The target was the Activator of Hsp90 ATPase-like protein from Flavobacterium.

Target sequence: METFITREAQESKLFLQVNFDYKYLSRTWVEKEEIGTWKKTTINDSMPGNGNIAFFEVGKSIEYKDLNRIVIITYFDLQKIKDKEEFLKKLKINYNLVEDDDKPGNFHESKIYTCKEDEWILSDDETILLVTKIIEIK

Starting binder sequence: DEEKFAQKLFGITSLFARGDEEIQKDIVKILASYLKKRPSYLEDVKEILTPDQVKILKKAMKQV

Computed backbone of the complex, before any changes:
């Protein structure tokens, strides 16, 4: 689980991009997860085909600070991958999270996270990979 | 640990519950594999799913 520390939660918004290079079927969902109740609401969906997500407004930083997590799930169809072990070793997903407000001049905070091996869920036949990134907002 | 397993399990369950035809067959296999590791979660998972989705899940659990 990653931690993003807000600089100006009262007046800022969060923006997210998910970026990776994959030529076969992928899909990414972004969810808002309520801390304590684990209630989830889908806030973006790449749809099947291309799992990349262009920068979009996640929501107001104050709505997330200590209240909600950002949960990002990426599905990869691995059926056409010949060397799955080599693919996994080279797997790189960039999660770019930005805190910005309406004031001219600057955004308040920006971080890029990368996928980690302990975030992988590989099917038993190695034909499907799910990668789950969880970002807590503080 | 158990909390991390539960977060993954219910994340997969939520994904399966969405009912997307293109990936549902693949997702249910992963969910079934996770439930086979911790069968005690089955009743909690069933509360999130429709009766038809439960049938699909139980069939997948026999195959993993």
């Amino acid at each position: 689980m990653e931690t993003f520390i807000t600089r100006e939660a009262q007046e800022s918004k969060l923006f997210l991009q998910v970026n990776f290079d994959y030529k076969y079927l992928s899909r990414t969902w972004v969810e808002k997860e309520e801390i304590g109740t684990w209630k989830k609401t889908t806030i973006n969906d790449s749809m099947p085909g291309n799992g990349n997500i262009a920068f979009f407004e996640v929501g107001k930083s104050i709505e997330y600070k200590d209240l909600n997590r950002i949960v990002i799930i990426t599905y990869f169809d691995l059926q056409k991958i010949k060397d799955k072990e080599e693919f996994l070793k080279k797997l790189k997903i960039n999660y770019n999270l930005v805190e910005d407000d309406d004031k001219p001049g600057n955004f308040h905070e920006s971080k890029i996270y990368t996928c980690k091996e302990d975030e992988w869920i590989l099917s038993d036949d190695e034909t499907i990979l799910l990668v789950t990134k969880i970002i807590e907002i503080k | 640990d158990e909390e991390k397993f539960a977060q993954k399990l219910f994340g997969i369950t939520s994904l399966f519950a969405r009912g997307d035809e293109e990936i549902q067959k693949d997702i249910v296999k992963i969910l079934a594999s996770y439930l086979k590791k911790r069968p005690s979660y089955l009743e909690d998972v069933k509360e999130i799913l429709t009766p038809d989705q439960v049938k699909i899940l139980k069939k997948a659990m026999k195959q993993v």

All structures and binding changes described here were predicted by a computational model rather than measured.

The first candidate changed binder Lys8 to Glu in helix 1, and Glu22 to Gly and Ile27 to Leu in helix 2. On the target, Lys8 had touched Ile121 and hydrogen-bonded to the Asp118 backbone, Glu22 had met Pro48, and Ile27 had rested against Tyr75 and Leu130. Predicted affinity hardly moved, so the start remained the working design. Glu8 kept Ile121, Leu27 kept Leu130, and Gly22 had no lasting partner. Binder Lys4 took over the backbone bond, perhaps offsetting the losses.

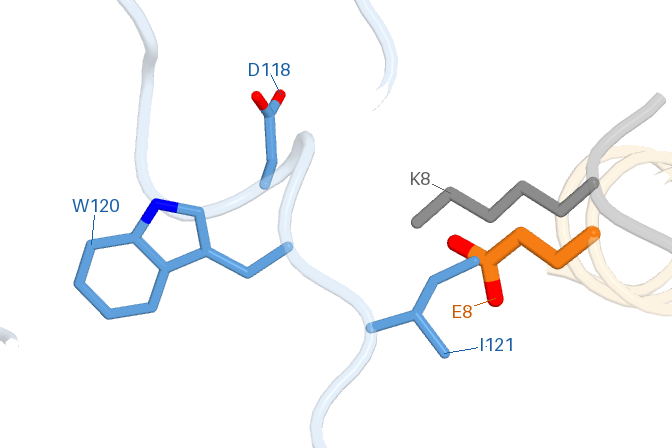
Binder Lys8 (gray) to Glu (orange), with target Asp118, Trp120 and Ile121 in blue. These views use one predicted model apiece and draw its polar contacts as dashes; the text follows the consensus of the predictions, so the two can differ.

Asp20 to Leu altered a binder loop residue that had formed a salt bridge with target Arg27. By the model, this candidate was about as likely to bind, and it was not kept. Leu20 lay against target Trp29, possibly trading a charge pair for a hydrophobic contact of similar worth.

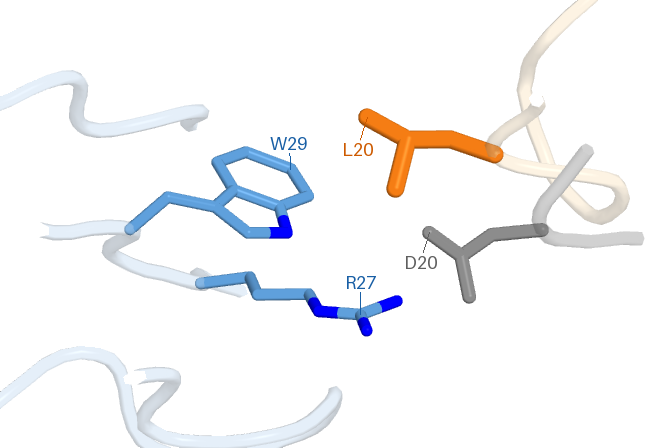
Binder Asp20 to Leu, with target Arg27 and Trp29.

In binder helix 2, Ile30 to Asn replaced a side chain nestled against target Ser123, Ile128 and Leu130. The replacement was expected to reduce affinity and was dropped. No reliable pose emerged, but a polar amide probably suited this largely hydrophobic patch poorly.

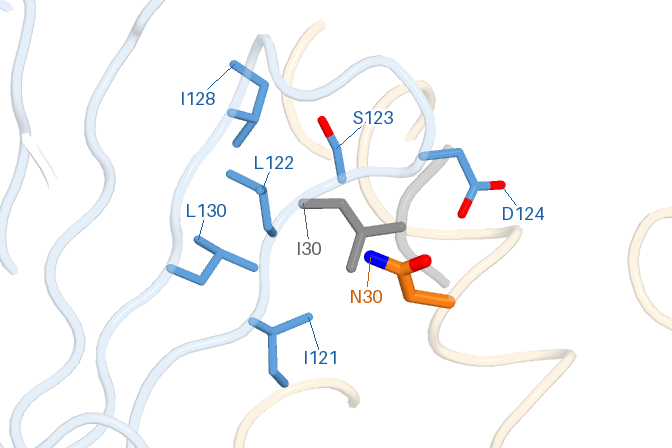
Binder Ile30 to Asn, near target Ser123, Ile128 and Leu130.

Phe10 to Tyr, Arg18 to Phe and Asp26 to Asn came together. Binder Phe10 had grazed target Lys40, and Asp26 had touched target Ile128 and hydrogen-bonded to Tyr75. Arg18, in helix 1, had engaged target Trp29, Thr42 and Asp45, close to the like charge of Arg27. The model rated this candidate less likely to bind. Its placement was uncertain, though losing arginine's hydrogen bond and salt bridge may have contributed.

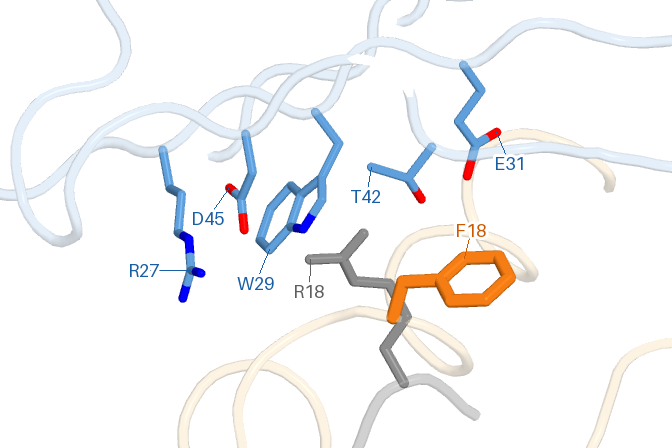
Binder Arg18 to Phe, near target Arg27, Trp29, Thr42 and Asp45.

Ile12 to Leu reshaped a helix 1 side chain that had leaned on target Ile121. Expected affinity was essentially unchanged, and the working design stayed. The new contacts could not be assigned, but the two residues' similar size and hydrophobicity could explain the tie.

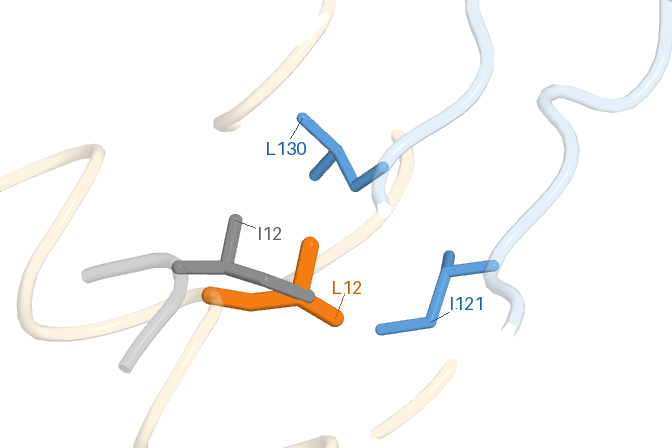
Binder Ile12 to Leu, with target Ile121 and Leu130.

Another candidate joined Ile12 to Leu with Lys4 to Arg and Lys58 to Glu. Binder Ile12 had touched target Ile121, Lys4 had formed a salt bridge with target Asp118, and Lys58, in helix 4, had lacked a stable partner. Binding was predicted to be about equally likely, so nothing was carried forward. The pose was unresolved; two conservative replacements and one outside the interface plausibly changed little.

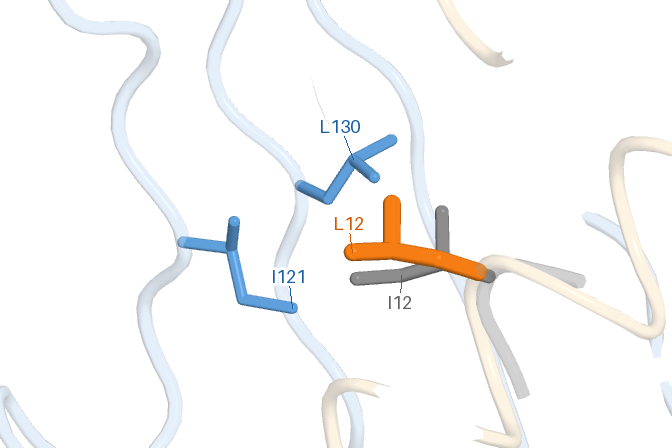
Binder Ile12 to Leu, beside target Ile121 and Leu130.

Next came Lys4 to Asn, Lys8 to Tyr and Asp26 to Lys. Both original binder lysines had held target Asp118, while Asp26 had met target Tyr75 and Ile128. Reduced affinity was expected, and the set was discarded. Weaker attraction to Asp118 was one possible cause, but there was no trustworthy pose to support it.

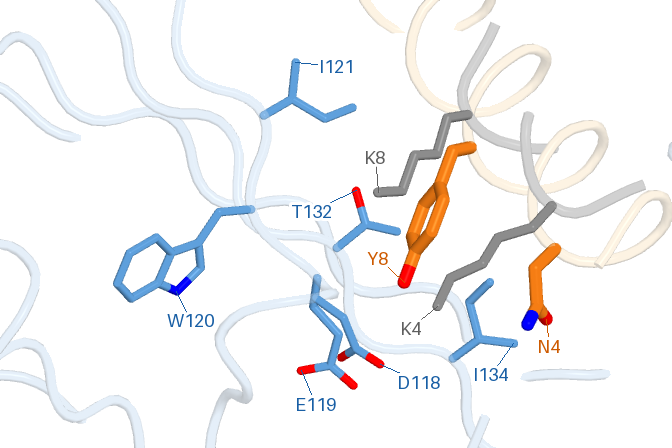
Binder Lys8 to Tyr and Lys4 to Asn, near target Asp118, Glu119 and Ile121.

Lys8 to Gly, Asp20 to Asn and Asp26 to Tyr replaced binder residues that had made polar contacts with target Asp118, Arg27 and Tyr75, respectively. This candidate was less likely to bind, by the model, and could not be placed with confidence. Glycine may have loosened helix 1, although its effect was not separated from the others.

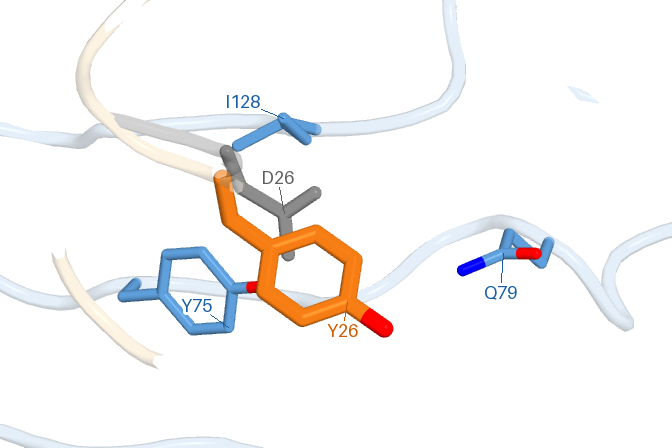
Binder Asp26 to Tyr, with the variant laid onto the earlier design's pose, near target Tyr75, Gln79 and Ile128.

Ile12 to Leu and Asp26 to Lys were then combined with Ile48 to Asn in helix 3. Binder Ile12 had touched target Ile121, Asp26 had contacted target Tyr75 and Ile128, and Ile48 had made no persistent contact. The combination was expected to enhance affinity greatly, and it became the working design.

The binder shifted on the target. Leu12 reached target Ile121 and Leu130, Lys26 lay against target Asp125 and hydrogen-bonded to Thr127, and Asn48 brushed target Trp38 and Lys40. In helix 1, Glu3, Lys4 and Gln7 gained contacts with target Met1, Asp118 and Thr132, respectively, while Asp20, Glu22 and Ile23 let go of target Arg27, Pro48 and Trp29. The benefit probably came from this new seating as a whole, since Leu12 alone had been neutral and Lys26 had appeared in a losing candidate.

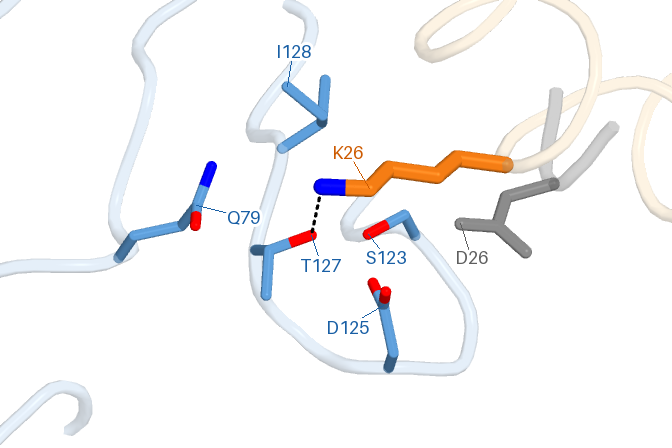
Binder Asp26 to Lys, with the old binder laid onto the new pose, near target Asp125, Thr127 and Ile128.

On this background came Ile23 to Val, Tyr34 to Leu and Asp44 to Ala. In helix 2, Ile23 had rested on target Tyr75 and Tyr34 had skimmed target Ile121; in helix 3, Asp44 had met target Trp38. The model made binding less likely, and the working design stood. Val23 touched target Tyr75 and Ile128, Ala44 retained Trp38, and Leu34 had no regular partner. Elsewhere, binder Lys8 lost its bond to target Asp118 and binder Leu9 left Trp38, suggesting an indirect cost along helix 1.

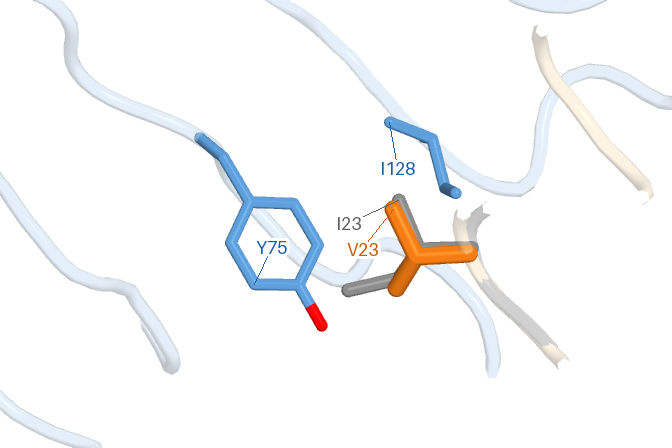
Binder Ile23 to Val, with target Tyr75 and Ile128.

The following candidate carried Lys8 to Ser, Arg18 to His and Asn48 to Tyr. Binder Lys8 had contacted target Asp118, Glu119 and Ile121, and Asn48 had lightly touched target Trp38 and Lys40. Arg18 had lain against target Trp29, with a salt bridge to Glu31 and a hydrogen bond to Thr42. A large reduction in affinity was predicted. No dependable pose resulted, but the shorter, largely uncharged serine and histidine may have failed to reach their acidic partners.

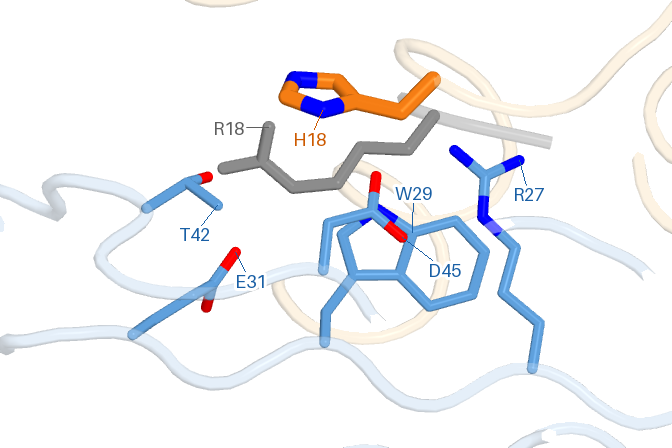
Binder Arg18 to His, near target Trp29, Glu31 and Thr42.

Gln7 to Arg was tried with Arg18 to Phe and Asn48 to Tyr. Binder Gln7 had hydrogen-bonded to the backbones of target Met1 and Thr132 and touched Ile134; Arg18 and Asn48 had the contacts just described. By the model, the candidate was far less likely to bind. Its geometry was uncertain, though disturbing two polar anchors at once offered a plausible explanation.

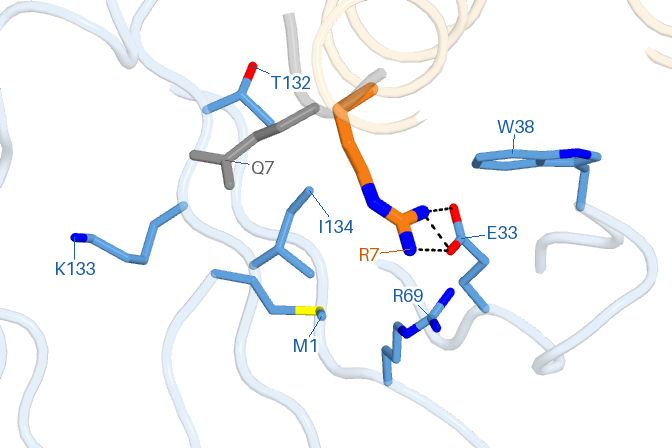
Binder Gln7 to Arg, near target Met1, Thr132 and Ile134.

Lys8 to Arg, Phe10 to Lys and Lys26 to Asn formed another set. Binder Lys8 had bonded to the target Asp118 backbone, Phe10 had rested against target Glu33 and Trp38, and Lys26 had engaged target Asp125 and Thr127. Together they were expected to reduce affinity sharply, leaving the working design in place. With no credible pose, the contacts could not explain the loss.

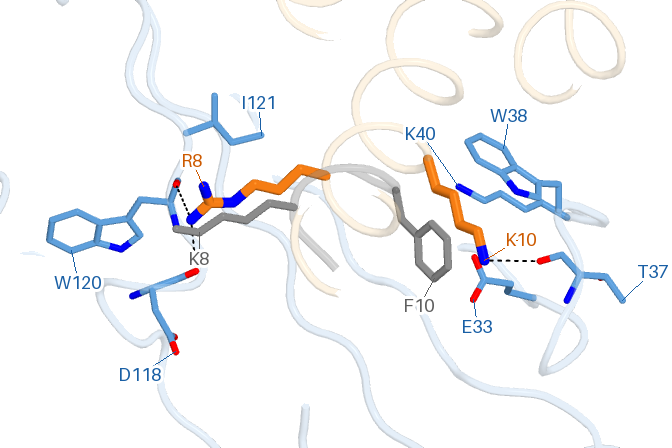
Binder Phe10 to Lys and Lys8 to Arg, near target Glu33, Trp38, Asp118 and Ile121.

A further candidate combined Lys4 to Tyr, Arg18 to Met and Tyr34 to Glu. Binder Lys4 and Arg18 had formed salt bridges with target Asp118 and Glu31, while Tyr34 had only grazed target Ile121. The model judged binding much less likely and settled on no clear arrangement. Removing two positive charges and adding a negative one probably suited this acidic surface badly.

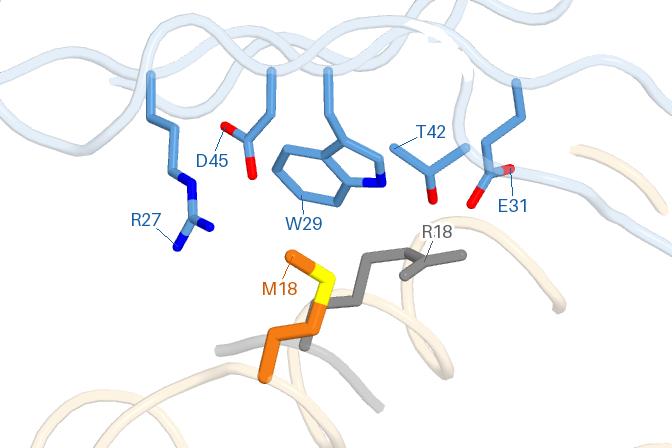
Binder Arg18 to Met, near target Trp29, Glu31 and Thr42.

Phe10 to Lys was then made alone, replacing the helix 1 ring that had lain against target Glu33 and Trp38. It was expected to enhance affinity and entered the working design. Lys10 kept both contacts, formed a salt bridge with Glu33, and touched target Lys40, also hydrogen-bonding to it through the binder backbone. Lysine's long chain apparently preserved packing while its charge added attraction, despite nearby target Arg69. The earlier loss with Lys10 therefore likely arose from the accompanying replacements at positions 8 and 26, or from the combination.

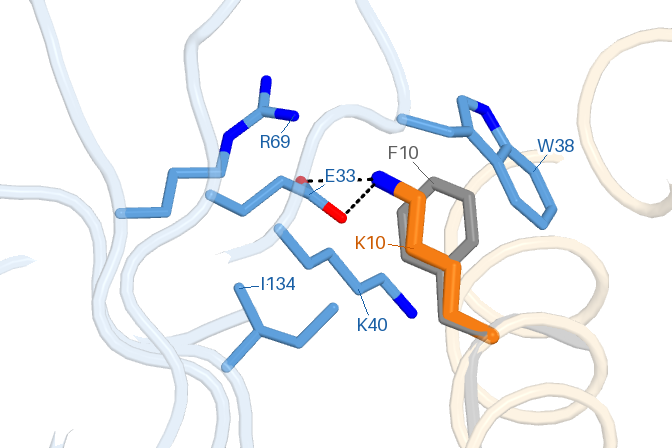
Binder Phe10 to Lys, near target Glu33, Trp38, Lys40 and Arg69.

Val45 to Phe enlarged a helix 3 side chain that had sat against target Trp38. This candidate was less likely to bind, by the model, and was set aside. Phe45 made no sustained target contact. Binder Ser14 gained contact with target Trp29, but both it and Lys10 lost hydrogen bonds to target Lys40. The ring may have been too bulky for valine's place.

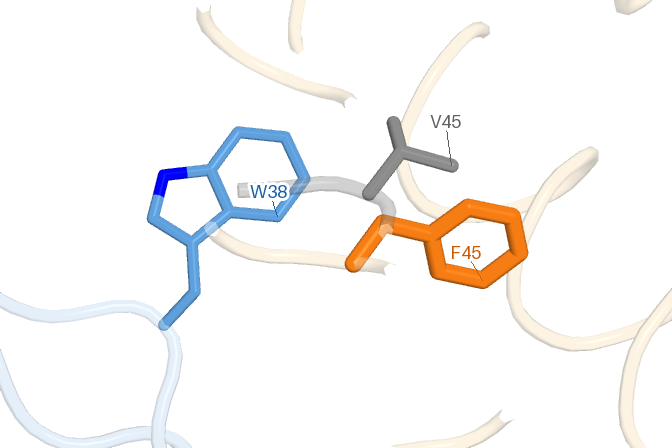
Binder Val45 to Phe, with target Trp38.

The best design overall carried Phe10 to Lys, Ile12 to Leu, Asp26 to Lys and Ile48 to Asn, and the model found it far more likely to bind than the start.

Its sequence: DEEKFAQKLKGLTSLFARGDEEIQKKIVKILASYLKKRPSYLEDVKENLTPDQVKILKKAMKQV

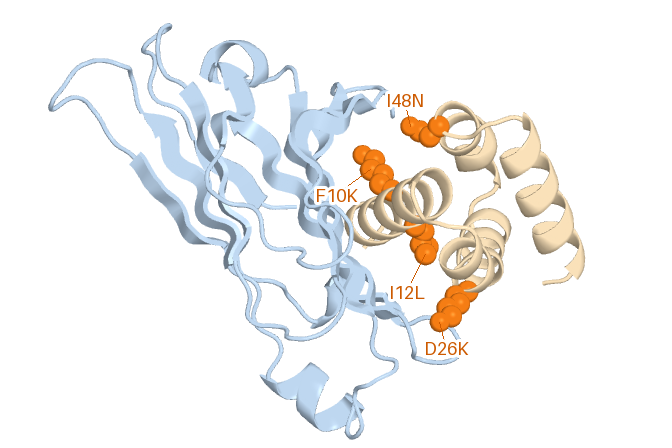
The whole final complex, with the target pale blue, the binder pale orange and side chains that differ from the start as orange spheres.

The predictions favored a binder whose helix 1 carried most of the interface, with long, positive side chains facing acidic target residues: Lys4 and Lys8 at Asp118, Lys10 at Glu33, and Arg18 at Glu31. Polar Gln7 and Ser14 added hydrogen bonds from the same helix, and binder Lys26 bonded to target Thr127 from helix 2. Aliphatic binder residues Leu12, Leu15, Ile23 and Ile30 covered target Trp29, Tyr75, Ile121 and Leu130, while binder Leu9, Tyr41, Asp44 and Val45 gathered around target Trp38. Single replacements argued against a polar amide at binder position 30 or a bulky ring at 45. Every candidate lacking Arg18 was also predicted to bind less well, which favored keeping it, although that residue was never changed alone.